# Reworking a nanobody interface on a DUF3489 domain-containing protein

The target is a bacterial DUF3489 domain-containing protein, and the binder is a nanobody, numbered here sequentially along its chain.

Target sequence: MRIYVIGNDGITLCREPLATVTEGEIAVTSKEELQAAPLSGKRLLALWNALPGVEKRKKVGDRAVLIDELWSAIEALPDPEPEPDPESEPDAKRPSKQDAVIAMLRRPEGATVHEVASAMGSQRHTVRGLFSGTLKKKLGLTLASAQEERGRVYRIAEPATA

Starting binder sequence: QVQLVESGGGLVQAGASLRLSCAASGSPIFAYNGRMGWYRQAPGKQRELVAAIRSRGGSTNYADSVKGRFTISRDRAKNMVYLQMNSLKPEDTAVYYCNFRNRGLIGNINSWGQGTQVTVSS

Folding the sequences together gives this model.
Amino acid sequence: MRIYVIGNDGITLCREPLATVTEGEIAVTSKEELQAAPLSGKRLLALWNALPGVEKRKKVGDRAVLIDELWSAIEALPDPEPEPDPESEPDAKRPSKQDAVIAMLRRPEGATVHEVASAMGSQRHTVRGLFSGTLKKKLGLTLASAQEERGRVYRIAEPATA
Amino acid sequence: QVQLVESGGGLVQAGASLRLSCAASGSPIFAYNGRMGWYRQAPGKQRELVAAIRSRGGSTNYADSVKGRFTISRDRAKNMVYLQMNSLKPEDTAVYYCNFRNRGLIGNINSWGQGTQVTVSS
């Protein structure tokens, strides 16, 4: 059973009968119910413009056509994946300061020592030790650096392949 | 829009029990294919998962530190989630938060309660 719960700026898929819906939300199970629903043209247009990959529109146009197109696009959306299960272990790997630093250095913009120190709440010499001791020596990561307007920017270089 | 309100916290001695409640309003959270969870945050620490239950099917997940002591459960008719906390330890002292997550076709729900304090004294 597929029930589309239409809010102001989103659509939720519900697979069980609803006793109630939140005020301002509308539950529909078919295009005919969408056509009959008390949705303004502006609200229908907003839902259209919230769809991924559509050409945005400024005008409602023909209401029946907009509803036909909207319904077809909604039915073509893949069912959302369920929320993933959370980690079951409380000591399971959480992002450490080390992991957060590695993530910063893998970004296309990289990071300066100052930016990393600010993010870690650490002094710059601690960050430099992390770069040389842990990232380079212990983990074997290759750090590249270049001088940029905001200072010397470090990045984790991806291994080159032939 | 889903609103969550926690209750049942308090001050207890080690070895005692507490039952936390999370009341959901606005929408029937168990009609969605989402997940309810209890999280906790001690002073100076990051928020961590305690227990979770799926809205559909009711499968559960627990942090290792609470397995065998804590039980998450639900009441679909009352739109409620519970956390039964037995054999409480001082390490369980934290603010406990209820969370609801659901992935929509367009847009996602991620709602948090304001939290309830649990304090366990030696």

Nothing below is measured: the complexes are computer models, and the binding effects are predictions made by scoring those modelled interfaces.

## CDR1 and CDR3 at the strands and the acidic loop

The first variant pairs Y32→P in CDR1 with N102→D in CDR3. Should both be adopted, the target is predicted to be held more weakly. In the parent sequence, Y32 lies against target residues T12 and C14, while N102 only grazes T12 and E83. The variant gives no pose reliable enough to read new contacts from. Charge may contribute, since D102 would bring a negative group near the target's E83. An edit joins the parent sequence only when its variant is predicted to bind better, so these two are dropped.

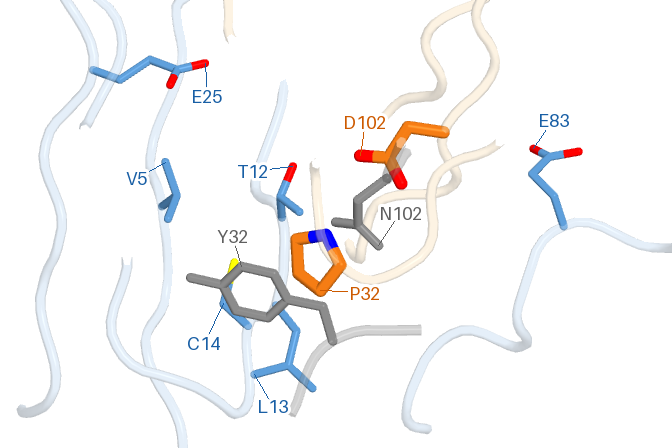
Close-up of Y32→P and N102→D near target residues T12, C14 and E83, with the old side chain in gray, the new one in orange and the target's residues in blue. Throughout, dashed lines are the polar contacts of just the one model drawn; the discussion ignores those that don't recur across predictions.

Next comes R103→L, a single edit in CDR3. Basically, it pushes predicted binding sharply downward. R103 forms salt bridges with the target's E81 and E83 and also packs against E83 and P84. With leucine there, the model no longer settles on a dependable pose. The likely reason is charge: leucine is neutral and can't pair with those acids.

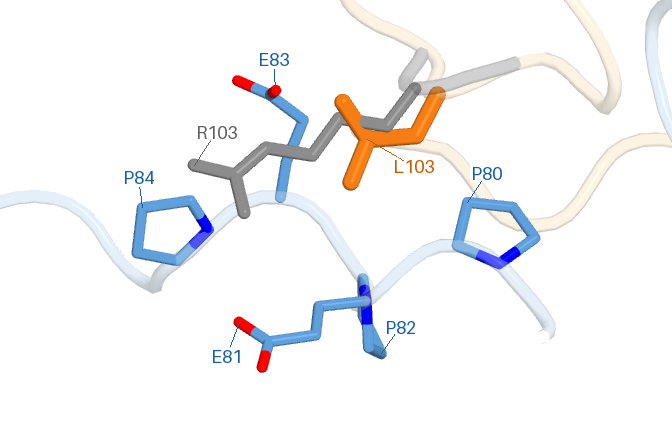
Close-up of R103→L, laid onto the earlier design's pose, near target residues E81, E83 and P84.

Another variant combines A31→S in CDR1 with L105→Y in CDR3. Binding-wise, it is impaired, according to the predictions. A31 has only light contact with C14, R15, E16 and L18 of the target. L105 does much more: it packs on Y4, I11, L13, L77 and P80, and its backbone pairs with that of I11. The variant's modelled pose can't be trusted, so the new contacts stay unknown. Tyrosine is bulkier and more polar than leucine, which may suit this greasy patch less well, though A31→S isn't ruled out as a contributor.

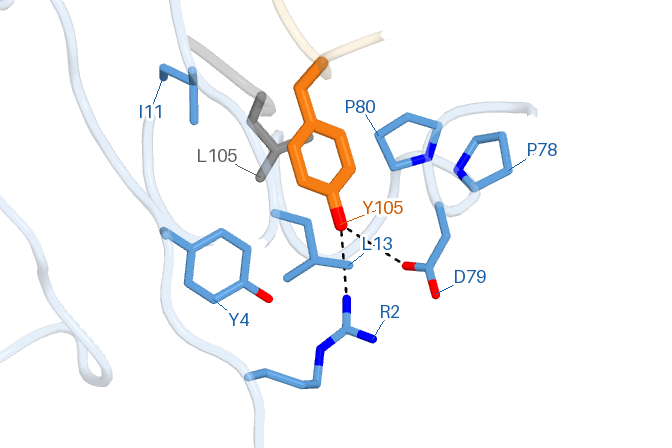
Close-up of L105→Y near target residues Y4, I11, L13 and P80.

R103→I is then tried together with I109→P, both in CDR3. Should the pair be adopted, the target is expected to be held about equally tightly. The arginine's salt bridges to E81 and E83 are gone, and I103 merely packs on E83. Meanwhile P109 packs on D9 and T12, where I109 had only brushed T12. Elsewhere, Y32 gains packing on L13, the N33 side chain gains a hydrogen bond to the backbone of P80, and the backbone of A31 pairs with that of R15. On the other side of the ledger, R35 loses its hydrogen bond to the backbone of P84, and A52 its packing on P86. The new contacts may offset the lost charge pairing, but neither edit can be judged separately. The parent sequence stays put.

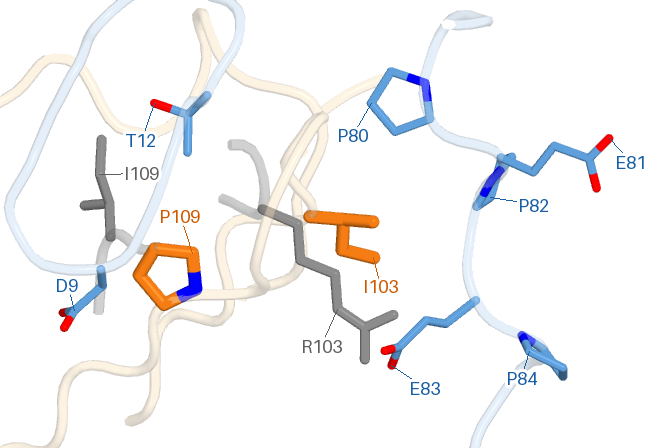
Close-up of R103→I and I109→P near target residues D9, T12, E81 and E83.

## The patch under L105

This variant carries N33→M in CDR1 and L105→D in CDR3. Basically, the pair pushes modelled binding a long way downward. N33 has slight contact with the target's P82, whereas L105 sits in its nonpolar patch of Y4, I11, L13, L77 and P80. No believable pose comes back for the variant. A charged aspartate is poorly matched to such a patch, which is a plausible reason, although N33→M is not tested alone.

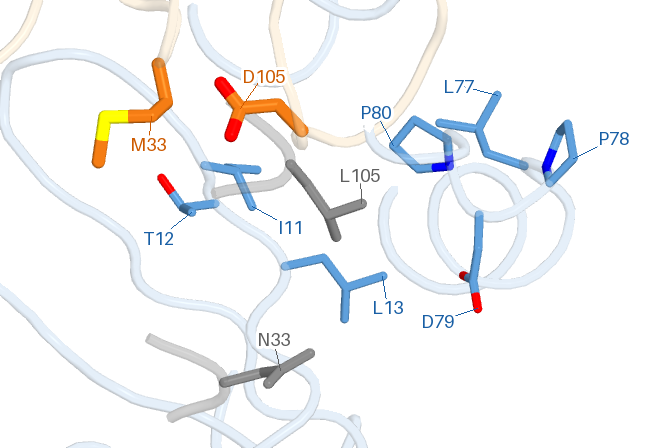
Close-up of N33→M and L105→D near target residues I11, L13, L77 and P80.

Two neighbors in CDR3 change next: L105→V and I106→F. Binding-wise, this variant is predicted to be impaired. In the parent sequence, I106 packs on G10, I11, A50 and L51, and both residues pair with I11 through their backbones. The replacements have no pose solid enough to interpret. Valine is still nonpolar but shorter than leucine, so it may fill the patch less well; the larger phenylalanine next door could matter too.

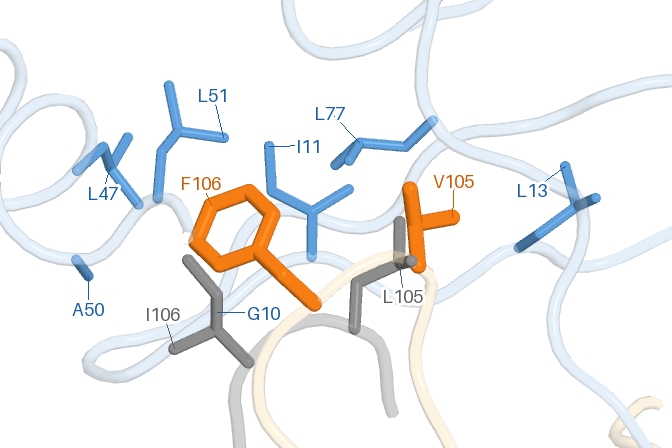
Close-up of L105→V and I106→F near target residues I11, L13, A50, L51 and L77.

R103→V and L105→S are made together. Should they be adopted, the target is predicted to be held far more weakly. One edit removes the positive charge that faces E81 and E83, and the other swaps a nonpolar side chain for a small polar one over Y4, I11, L13, L77 and P80. The model can't place the result convincingly. Both losses probably contribute, but the variant can't say how much each costs.

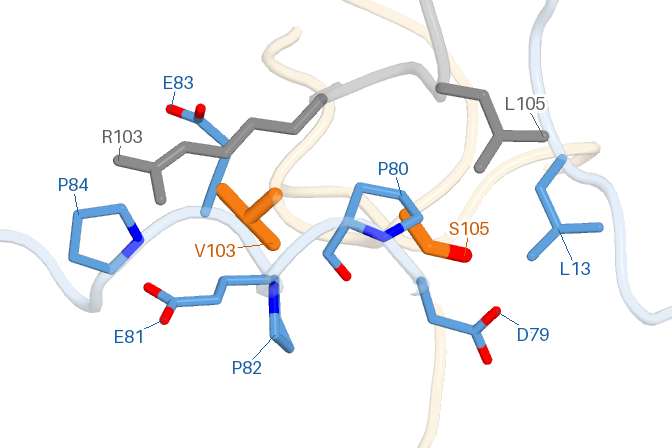
Close-up of R103→V and L105→S, laid onto the earlier design's pose, near target residues L13, P80, E81 and E83.

## The outer contacts: S27 and I109

S27→V is a single edit in CDR1. Basically, it pushes predicted binding nowhere. S27 hydrogen-bonds to the target's T22, and V27 has only slight contact with T22 and E25. Valine's side chain can't hydrogen-bond, so that interaction seems to contribute little here. The edit isn't kept.

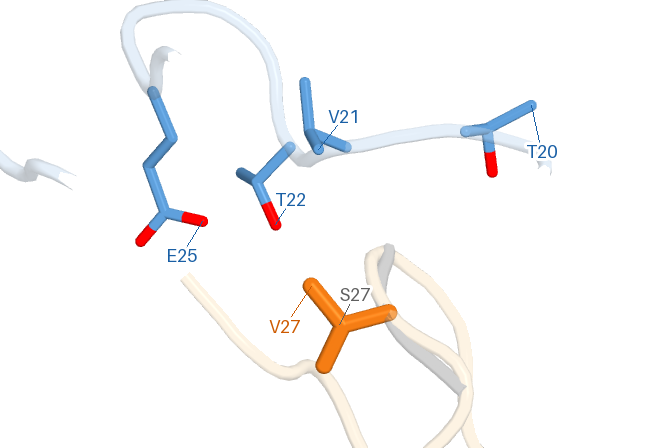
Close-up of S27→V, with the old binder laid onto the new pose, near target residues T22 and E25.

I109→M, in CDR3, is also tried alone. Binding-wise, the variant is unchanged as far as the model can tell. Both side chains are nonpolar, and both touch T12 only lightly. The pose shifts somewhat, and N61 in CDR2 loses its packing on the target's P86. The parent sequence keeps I109.

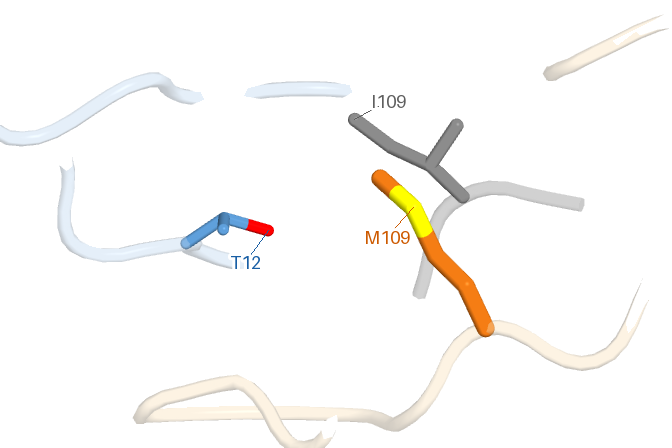
Close-up of I109→M near target residue T12.

## CDR2 and CDR3 side by side

R56→E in CDR2 goes in with I106→F in CDR3. Should both be adopted, the target is expected to be held about as tightly as before. R56 packs on the target's R15, despite the like charges, and forms a salt bridge with E16. E56 has no steady contact with the target. F106 keeps all of I106's contacts, including the backbone pairing with I11, and adds L77. The larger nonpolar ring evidently fits in this model, but any small gain or loss from either edit could be hidden by the other.

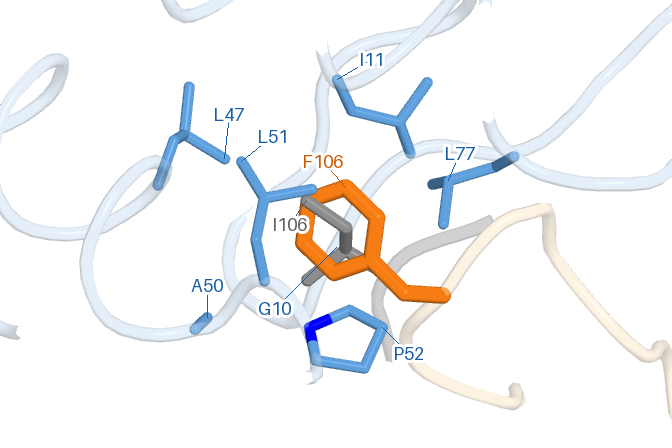
Close-up of I106→F near target residues G10, I11, A50, L51 and L77.

The next pair is R54→K in CDR2 and R103→Y in CDR3. Basically, it pushes predicted binding far downward. R54 forms a salt bridge with the target's D85 and a hydrogen bond to the backbone of E83, while R103 pairs with E81 and E83. The variant has no trustworthy pose. Lysine keeps its positive charge and tyrosine doesn't, so the change at 103 is the likelier problem, but that remains an inference.

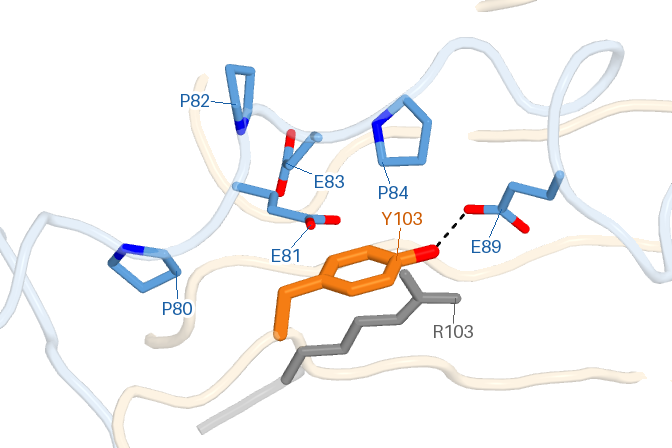
Close-up of R103→Y near target residues E81, E83 and P84.

G104→I and L105→Y, adjacent in CDR3, come together in this one. Binding-wise, the variant is predicted to be severely impaired. G104 lightly touches I11, T12 and P80, right beside the L105 patch. No pose emerges that would support a contact-by-contact reading. Two bulkier side chains in a row may crowd the site, though the edits aren't separated.

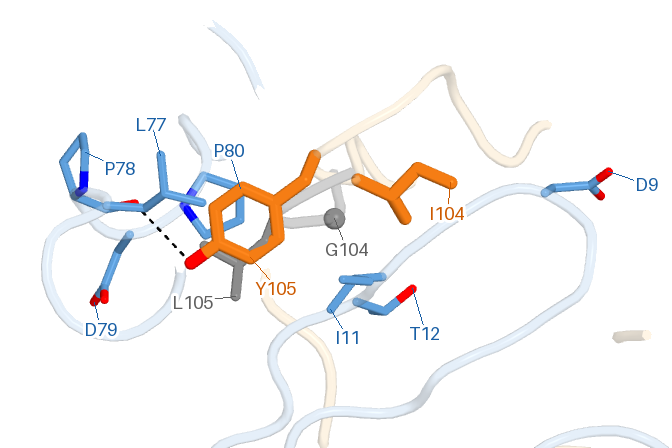
Close-up of G104→I and L105→Y near target residues I11, T12, L77 and P80.

R56→S is a single edit in CDR2. Should it be adopted, the target is predicted to be held equally tightly. Serine has no steady contact with the target, so both the salt bridge to E16 and the packing on R15 disappear, and the pose shifts. R56's contacts therefore look dispensable in the model. The arginine stays in the parent sequence.

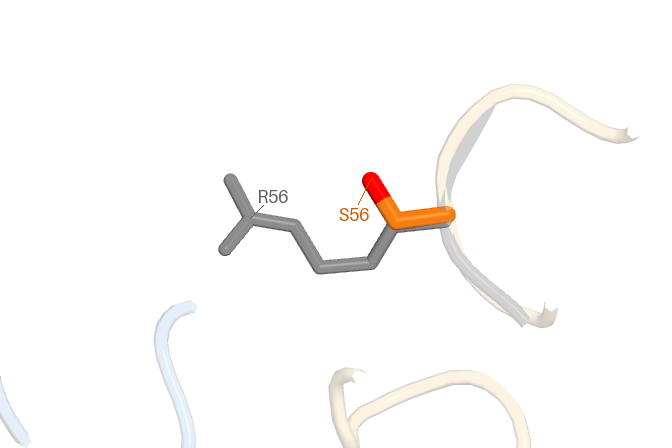
Close-up of R56→S, with the old binder laid onto the new pose and no target residue close enough to be drawn.

R56→K in CDR2 is combined with N110→D in CDR3. Basically, the pair pushes predicted binding upward, and both edits are carried forward. K56 keeps the salt bridge with E16 but is no longer listed against the like-charged R15. Keeping the attraction with less repulsion is a possible reason. Position 110 has no steady target contact before or after, so the contacts don't show what N110→D does, and it can't be excluded as the source of the gain.

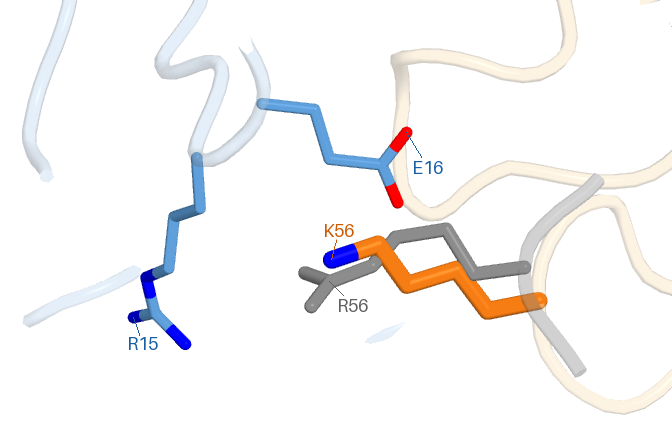
Close-up of R56→K near target residues R15 and E16.

## CDR1 and CDR3 around T12

P28→L in CDR1 and N102→L in CDR3 are now added to that updated parent sequence. Binding-wise, the variant is improved, again by prediction, and both edits are carried forward. P28 packs on the target's L18, whereas L28 packs on V5. N102 had only skimmed T12 and E83, and L102 packs on T12. The pose shifts, and hydrogen bonds rearrange: Q1 and S27 lose theirs to T22, while S25 gains one to T22 and the S27 side chain gains one to the backbone of A19. Extra nonpolar contact is a reasonable explanation, shared between two edits that aren't tested apart.

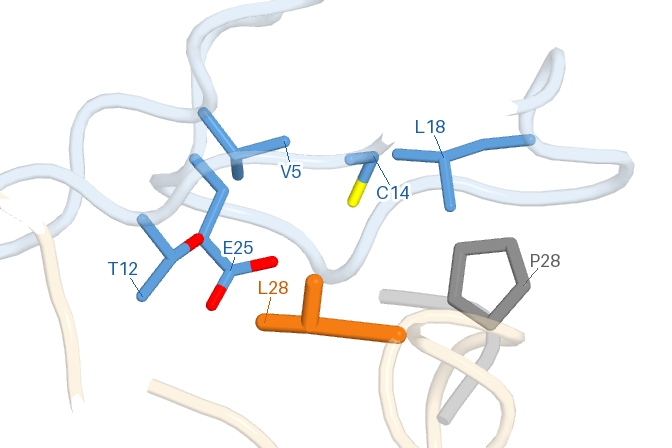
Close-up of P28→L, with the old binder laid onto the new pose, near target residues V5, T12 and L18.

G104→W and L105→F are introduced side by side in CDR3. Should they be adopted, the target is predicted to be held much more weakly. G104 still has only light contact with I11, T12 and P80, and L105 still packs on its nonpolar patch. The variant yields no pose firm enough to interpret. Both new side chains are large and aromatic, so crowding is a fair guess, but which one matters more is unknown.

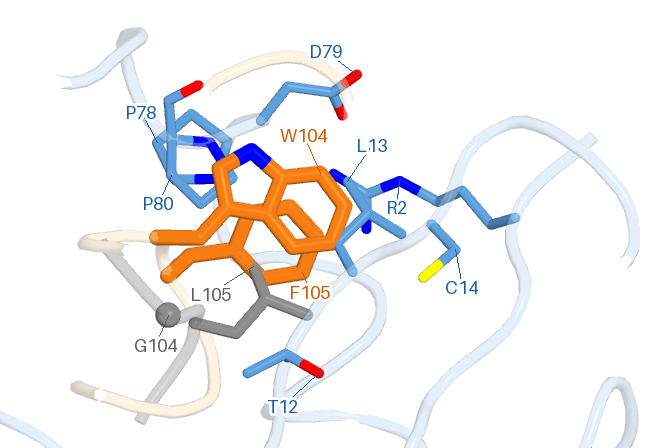
Close-up of G104→W and L105→F, laid onto the earlier design's pose, near target residues T12, L13 and P80.

G104→N is a single edit in CDR3. Basically, it pushes predicted binding upward, and it is carried forward. The N104 side chain hydrogen-bonds to the backbone of the target's D9 and packs on I11 and T12. R103 gains a backbone hydrogen bond to E83, and I109 packs on D9. There are costs: S27 loses its bond to A19, L105 its packing on L13, and I106 its backbone pairing with I11. A modest polar side chain, able to hydrogen-bond where glycine has none, probably accounts for part of the gain.

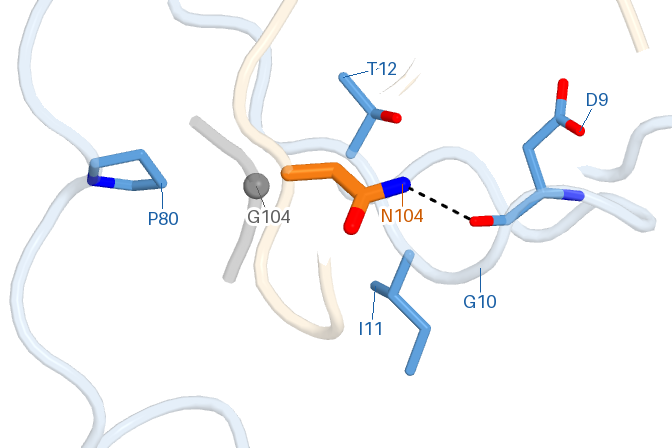
Close-up of G104→N near target residues D9, I11 and T12.

The overall best design therefore carries P28→L, R56→K, N102→L, G104→N and N110→D. It is predicted to bind far better than the starting nanobody, though whether it binds at all is unknown.

Final binder sequence: QVQLVESGGGLVQAGASLRLSCAASGSLIFAYNGRMGWYRQAPGKQRELVAAIRSKGGSTNYADSVKGRFTISRDRAKNMVYLQMNSLKPEDTAVYYCNFRLRNLIGNIDSWGQGTQVTVSS

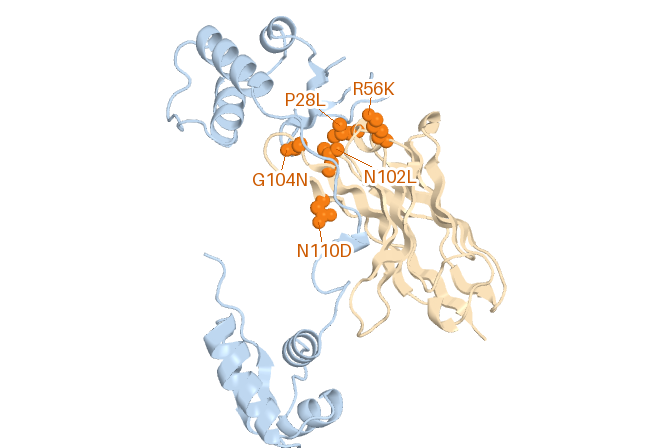
The whole final complex, with the target in pale blue, the binder in pale orange and the side chains that differ from the start as orange spheres.

## What this target wants from a binder

The predictions favor positive charge facing the target's acidic stretch around E81, E83 and D85. In the final model, R35, R54, R101 and R103 all form salt bridges there. R103 has the clearest support, because leucine alone at that position is predicted to be far worse. Isoleucine is tolerated only alongside I109→P. R35 and R101 are never varied, and R54 is never varied alone.

Position 105 favors leucine, set against Y4, I11, L77 and P80. Every variant with aspartate, serine, valine, tyrosine or phenylalanine there is predicted to be worse, though always with a second edit present. Beside it, position 104 favors asparagine; isoleucine and tryptophan appear only in poor variants that also change L105. Position 106 seems to accept isoleucine or phenylalanine.

Around V5 and T12, leucines at 28 and 102 look favorable as a pair. Aspartate at 102 appears only in a weaker variant that also loses Y32. At position 56, lysine appears in the improved pair, but serine alone costs nothing, and the final model no longer shows a salt bridge from K56 to E16; R76 makes that contact instead. So the predictions favor protecting R103 and L105 first, then adding modest contacts around them, and avoiding bulk at 104 or lost charge at 103.